Side-chain replacements in a minibinder against a PIN domain nuclease

The target was a PIN domain nuclease from a Bacteroidota toxin-antitoxin system.

Target sequence: MTDISLEYVADTMAVVLWLEQRKLPPIITEIFEMSNQIDSNISIWIPAIVMAEIGYLFEKGRIETSLKDVQALIASNNRFKIADLTNDIILKSFEIKDIPELHDRLIAGTAYTFNCPLLTNDPKIEKSSFVKTIWK

Starting binder sequence: QRFSAKSLRLYIGYKRVFKEGAGEKDTAKLFAKLDKIPGSSADNRDEVIAVLEIYKAEEPDPSIREAVQAFIEKLRAQ

Modelled complex:
């Protein structure tokens, strides 16, 4: 049980909605809350491209979550980790032919490369045959 | 200024509601939204006030700071 590592990749809306205490499906809330537990075997990866999107949205005044807030989360809980945008992730992202938009493809490509589910409500990503998604 | 994950989410949630409510003249309407933030219970009042003091100190808009102070005073009166 504690020997099994469960890993997830979170898209922008998953991170922002949870940090801002906005409405989320119970399964998403449970995953985030379990990653907060000190003996948790759950890790949540935040793709570097998601960090870029958060910075952009905050700068435009569309969200209240800053990059400093996300850094504070990571500093307070080692279950939250940044997934750097590596050459391998980029190459894998371009295997995902069924997601046309670049930033969505890079997010999905992170999950595809890590072979773990993506926390997302984006219907274009949910329909992909390359990535398993969780939102309900 | 390191937060626990709980305190961080309280801070961000309050910041969001106060900034979304900038210009709202109906104080009771704003306060009703603030009371709905998870973790806003009377059992958590001291933590909520501490978080609100941190946000107030950082907020540049004096009308928002005034609203934050009014909410802190409401919480202290309970």
């Amino acid at each position: 049980m504690t020997d099994i590592s469960l890993e997830y990749v979170a898209d922008t809306m998953a991170v922002v909605l949870w940090l801002e205490q906005r409405k989320l499906p119970p399964i998403i809330t449970e995953i985030f809350e379990m990653s907060n537990q000190i003996d948790s075997n759950i890790s949540i990866w935040i793709p570097a491209i998601v960090m870029a999107e958060i910075g952009y949205l905050f700068e435009k005044g569309r969200i209240e979550t800053s990059l400093k807030d996300v850094q504070a989360l990571i500093a307070s809980n080692n279950r939250f980790k940044i997934a750097d945008l590596t050459n391998d992730i980029i190459l894998k992202s371009f295997e995902i032919k069924d997601i046309p938009e670049l930033h969505d493809r890079l997010i999905a490509g992170t999950a595809y490369t890590f072979n773990c589910p993506l926390l997302t409500n984006d219907p274009k990503i949910e329909k992909s045959s390359f990535v398993k998604t969780i939102w309900k | 200024q390191r937060f626990s994950a709980k305190s961080l989410r309280l801070y961000i949630g309050y910041k969001r509601v106060f900034k979304e409510g900038a210009g709202e003249k109906d104080t009771a309407k704003l306060f009703a939204k603030l009371d709905k933030i998870p973790g806003s219970s009377a059992d958590n009042r001291d933590e909520v006030i501490a978080v609100l003091e941190i946000y107030k100190a950082e907020e540049p808009d004096p009308s928002i700071r005034e609203a934050v102070q009014a909410f802190i005073e409401k919480l202290r009166a309970q």

Every structure, and every gain, loss or tie described here, was computed rather than measured.

The first mutant was Arg9→Leu, in the binder's first helix. Arg9 lay against the target's Trp18, Leu19 and Gln21, hydrogen-bonded to the Trp18 backbone and formed a salt bridge with Glu33. The prediction marked this as probably a worse binder. Leucine kept the packing but lost that hydrogen bond and the salt bridge, suggesting that arginine's polar tip mattered. The starting design remained the parent sequence, on which the next mutant was built.

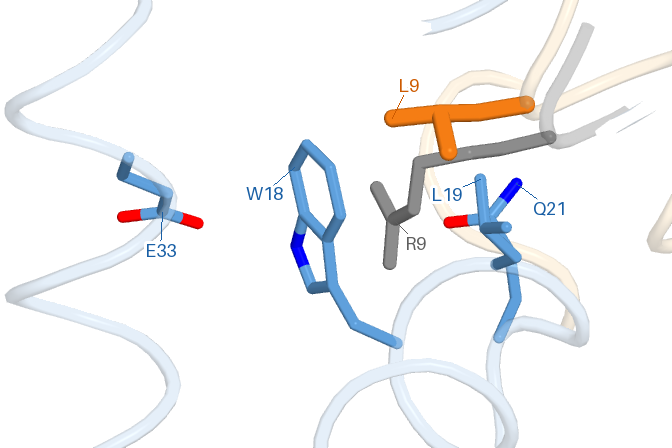
Arg9→Leu, with the old side chain gray, the new one orange, and target residues Trp18, Leu19, Gln21 and Glu33 blue. The close-ups each come from a single predicted structure, whose polar contacts are dashed; the text follows the consensus of the predictions, so the two can differ.

Lys15→His changed a residue in the same helix that touched the target's Glu64, hydrogen-bonded to its backbone and paired with the charge of Asp69. The replacement severely compromised predicted affinity. No reliable bound structure emerged, but histidine, shorter and mostly uncharged, probably could not bridge these acidic residues.

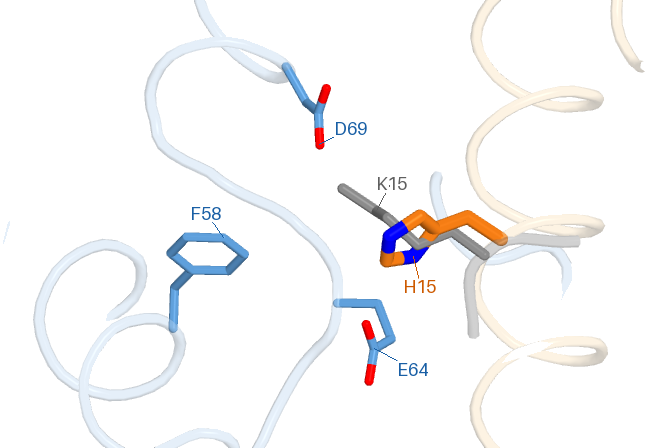
Lys15→His beside target residues Phe58, Glu64 and Asp69.

Ile12→Val removed one carbon from a helical side chain resting on the target's Leu19, Glu20 and Asp69. With it, the target was expected to be held far more tightly. Valine kept the same partners, while the binder's Leu8 shifted from target Asp69 to Leu19. The smaller side chain may have let the helix settle into a better hydrophobic fit. This mutant became the parent sequence.

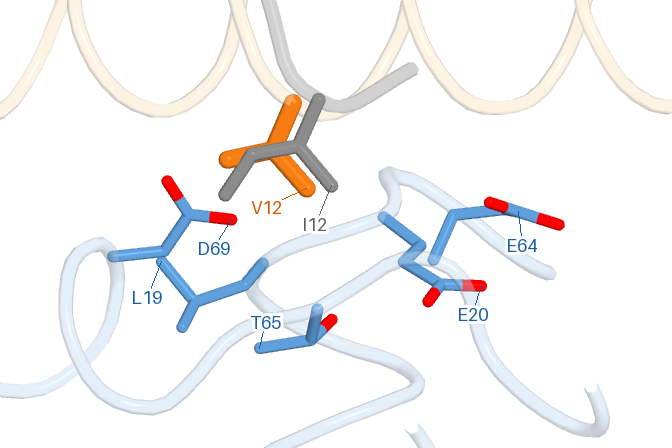
Ile12→Val among target residues Leu19, Glu20, Glu64, Thr65 and Asp69.

Pro38→Leu altered a binder loop where proline touched the target's Gln21. Modelled binding was preserved, and the parent sequence stayed. Leucine found no lasting partner, so the proline contact seemed dispensable in this background.

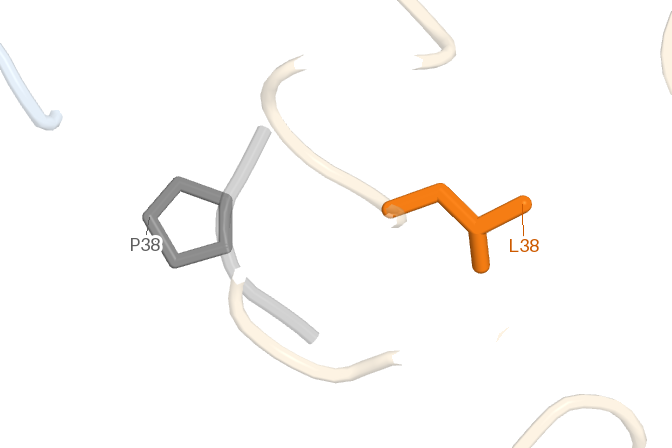
Pro38→Leu, with the parent binder superimposed on the mutant's pose.

Lys19→Glu reversed the charge of a first-helix residue lying against the target's Glu64. This was predicted to be a far worse binder. The mutant could not be placed with confidence; repulsion between the two glutamates was a plausible cause.

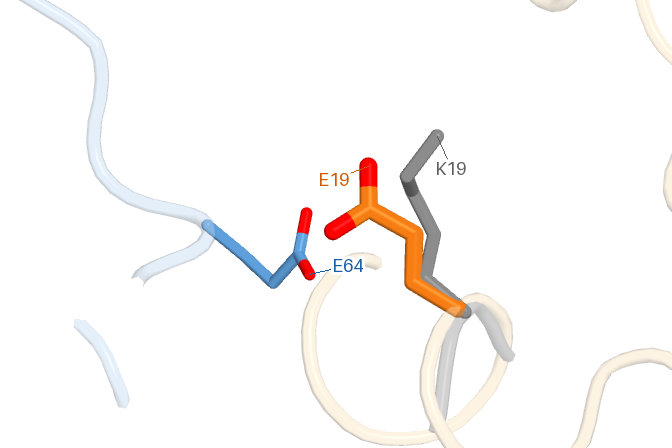
Lys19→Glu overlaid on the parent's pose, near target Glu64.

Gly13→Glu added a side chain where the binder's helix only grazed the target's Leu19 and Glu20. The replacement sharply reduced computed affinity. There was no dependable complex to inspect, but a negative charge near target Glu20 was probably unfavorable.

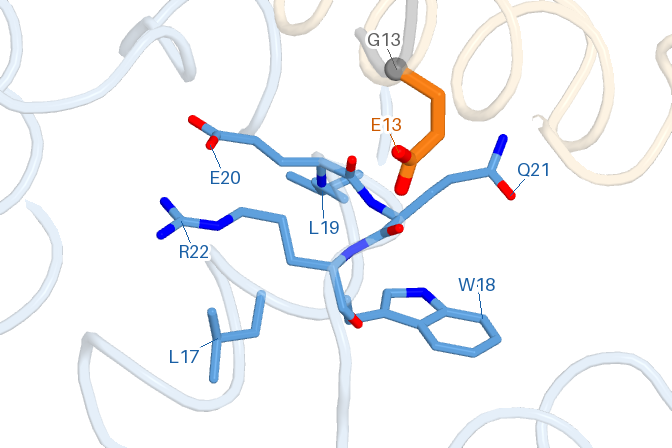
Gly13→Glu overlaid on the parent's pose, beside target residues Leu17 through Arg22.

Ala22→Lys changed a binder loop residue that had no persistent contact with the target. The target was expected to be held about equally tightly. Lysine made no regular contact either, which likely explained the tie, and it was not retained.

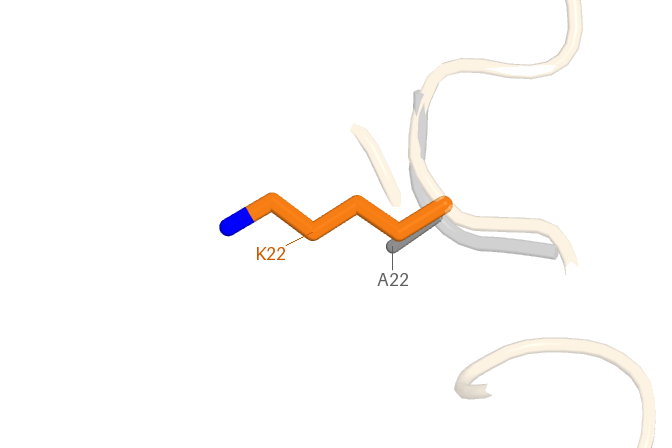
Ala22→Lys in the binder.

Ala5→Glu lay early in the first helix, where alanine just brushed the target's Asn36 and Ser76. In this mutant, predicted binding was enhanced. Glutamate hydrogen-bonded to target Trp18, Asn36 and Asn77 and leaned on Leu73, apparently reaching donors that alanine could not use. Elsewhere, binder Gln1 gained a hydrogen bond to the target's Ser76 backbone, and the backbone of binder Pro38 gained one to target Gln21. Glu5 joined Val12 in the parent sequence.

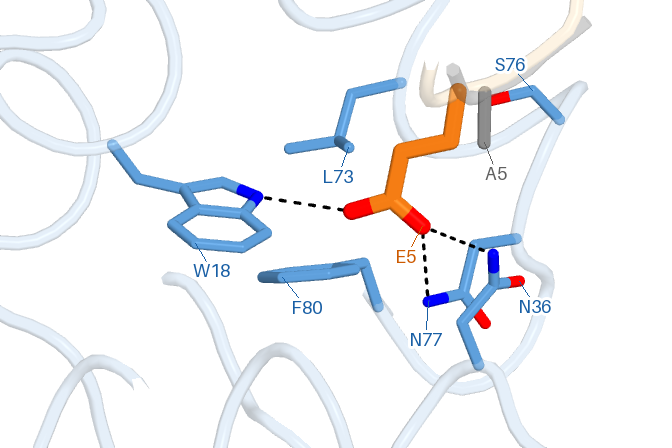
Ala5→Glu among target residues Trp18, Asn36, Leu73, Ser76, Asn77 and Phe80.

Leu8→Phe placed a ring at a helical position that nestled against the target's Leu19, Ala72 and Leu73. The calculation indicated a far worse binder. Phenylalanine touched Leu19, Asp69 and Ala72 but not Leu73, and binder Gln1 left target Ser76. The ring was probably too bulky for the helix to sit well on this patch.

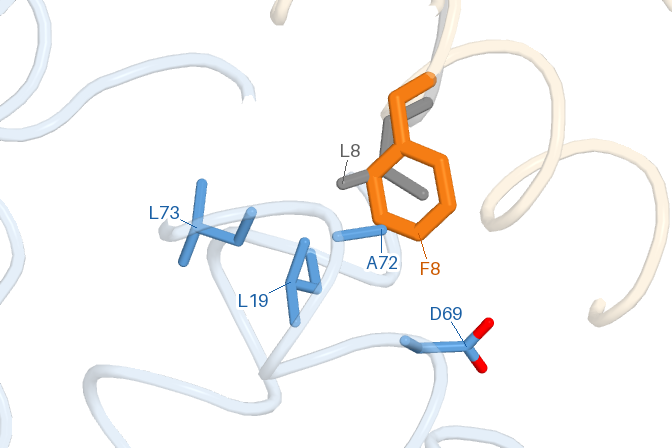
Leu8→Phe beside target residues Leu19, Asp69, Ala72 and Leu73.

Leu10→Ser changed a first-helix residue that scarcely reached the target's Gln21. The replacement lowered predicted affinity. Serine was just as peripheral, so its own contacts did not explain the result, although binder Gln1 again lost target Ser76. Leucine may have supported the binder's helix or its internal packing.

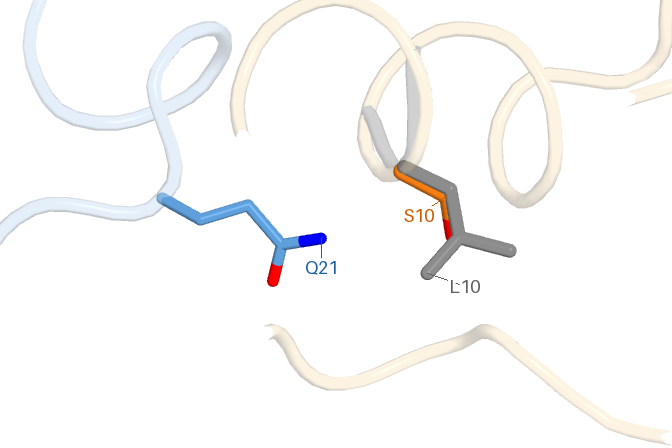
Leu10→Ser near target Gln21.

Leu8→Arg put a long, charged side chain in place of the leucine facing target Leu19, Ala72 and Leu73. Had it been adopted, the expected hold on the target would have been far weaker. Arginine kept Ala72 and formed a salt bridge with Asp69, but left both target leucines. As with phenylalanine, a larger residue seemed to fit poorly, and the new charge pair did not compensate.

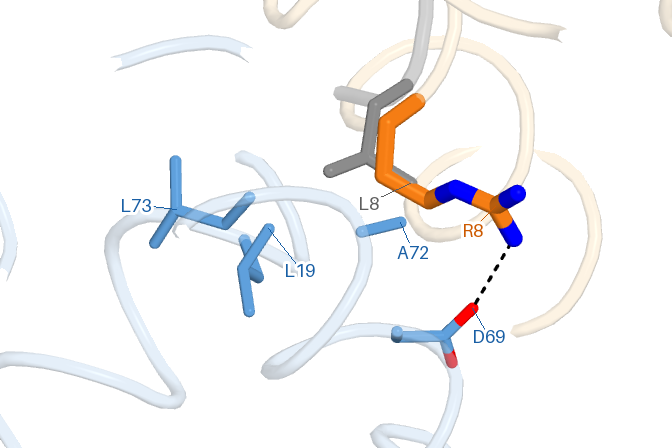
Leu8→Arg beside target residues Leu19, Asp69, Ala72 and Leu73.

Gly13→Asn returned to the glycine that skimmed target Leu19 and Glu20. Computed binding was essentially unchanged. Asparagine lay against target Glu20 and Gln21 and hydrogen-bonded to the latter, while hydrogen bonds from binder Arg9 to Gln21 and binder Arg16 to Glu20 disappeared. These changes may have cancelled. Since a side chain could fit here, glutamate's earlier penalty more likely came from its charge or extra length. Glycine stayed.

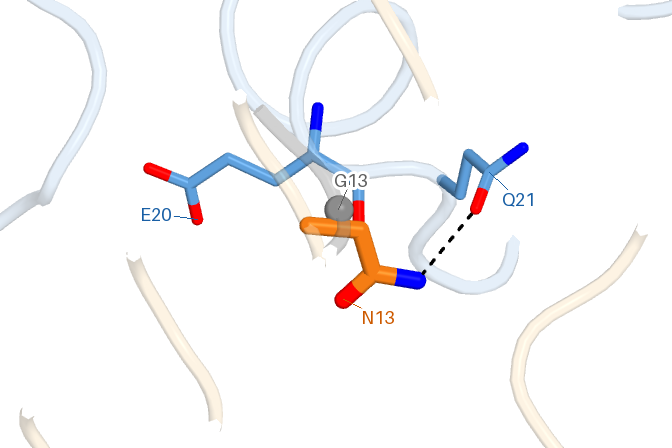
Gly13→Asn beside target residues Glu20 and Gln21.

Lys19→Arg exchanged one basic residue for another where the binder met target Glu64. By prediction, this was probably a neutral change, and it was not kept. Arginine added a salt bridge with Glu64, but binder Lys15 stopped resting on that residue and binder Gln1 lost target Ser76. Together with Lys19→Glu, this suggested that charge mattered more than shape here.

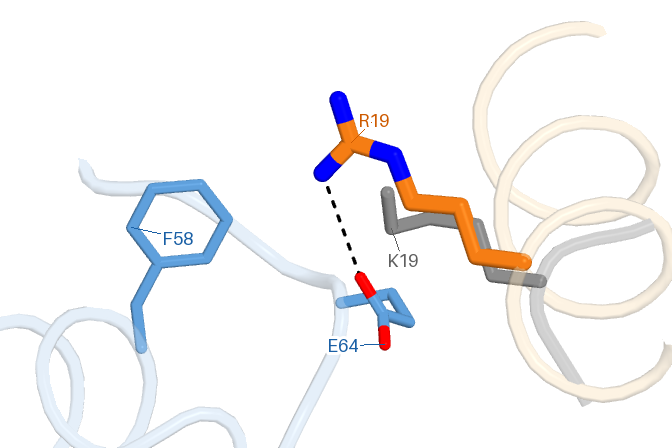
Lys19→Arg near target residues Phe58 and Glu64.

Leu8→Val shortened the side chain that contacted target Leu19, Ala72 and Leu73. The replacement spared modelled affinity, and the parent sequence kept leucine. Valine reached only Ala72, while elsewhere binder Arg2 met target Ala75, binder Glu5 settled against target Trp18, and binder Glu58 paired with target Lys68. Losing both leucine contacts was thus tolerable, pointing to excess size as the likelier problem with phenylalanine and arginine.

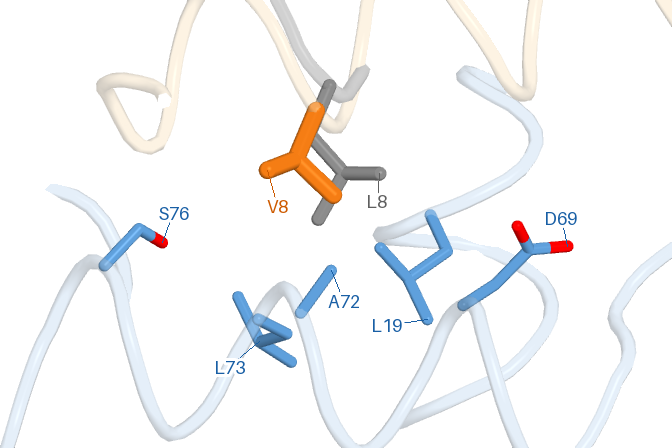
Leu8→Val among target residues Leu19, Asp69, Ala72, Leu73 and Ser76.

Pro38→Leu was then made in the parent sequence carrying Glu5, where the loop proline both touched target Gln21 and hydrogen-bonded to it through the backbone. This time the target was predicted to be held more weakly. Leucine again made no stable contact, and binder Gln1 lost target Ser76. The loop now had a hydrogen bond to lose, which may explain why a once neutral replacement carried a cost.

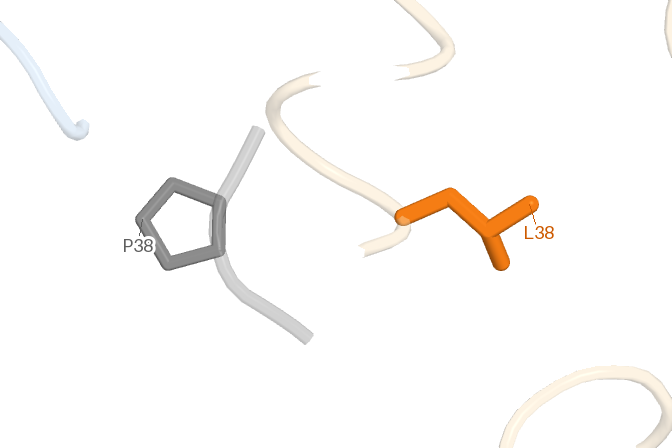
Pro38→Leu, with the parent binder laid over the mutant's pose.

Leu10→Thr put a small, branched residue at the helical position that lightly touched target Gln21. Predicted binding was diminished. Threonine hardly reached Gln21 either. Binder Gln1 lost target Ser76, but that had also happened in neutral mutants, so the contacts gave no clear explanation. Both serine and threonine are more polar and less helix-favoring than leucine, which suggested an effect on the binder's own fold.

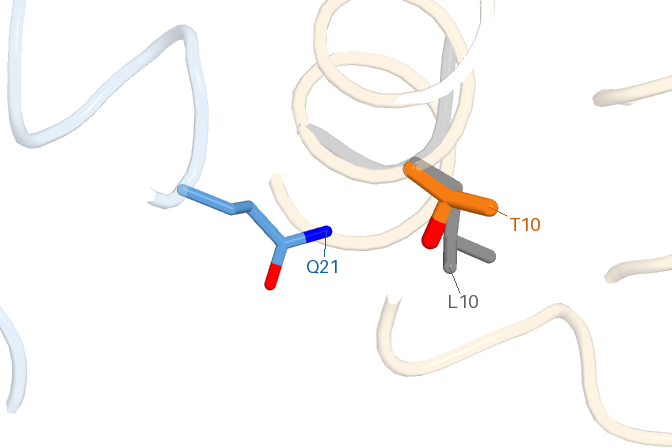
Leu10→Thr near target Gln21.

The best design overall was Ala5→Glu/Ile12→Val, predicted to bind far better than the start.

Final binder sequence: QRFSEKSLRLYVGYKRVFKEGAGEKDTAKLFAKLDKIPGSSADNRDEVIAVLEIYKAEEPDPSIREAVQAFIEKLRAQ

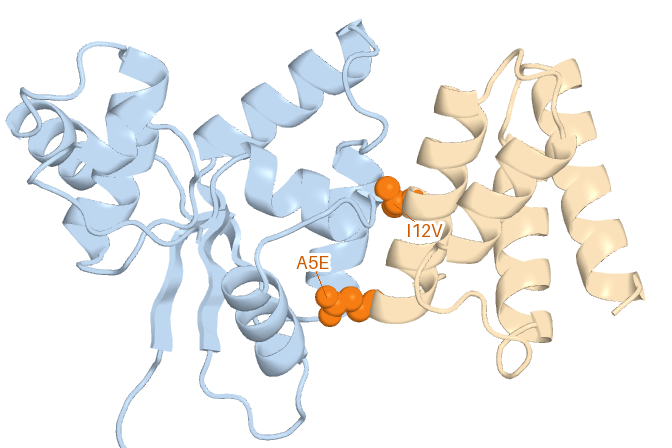
The final complex, with the target pale blue, the binder pale orange, and the Ala5→Glu/Ile12→Val side chains as orange spheres.

The predictions favored an interface carried by the binder's first helix. They preferred glutamate at position 5 to reach target Trp18, Asn36 and Asn77, a modest aliphatic residue (leucine or valine) at 8 near target Ala72, and valine over isoleucine at 12 against target Leu19. They also favored arginine at 9 for the target's Trp18 backbone, lysine at 15 for target Glu64 and Asp69, and lysine or arginine at 19 beside Glu64. Binder Arg16 contacted target Glu20, Arg22 and Glu64 but was never varied. At the edges, binder Leu10 was worth keeping, as was Pro38 once Glu5 was present. The choices they disfavored in the binder were large side chains at 8, leucine at 9, small polar residues at 10, histidine at 15, and glutamate at 13 or 19, next to the target's own acidic residues.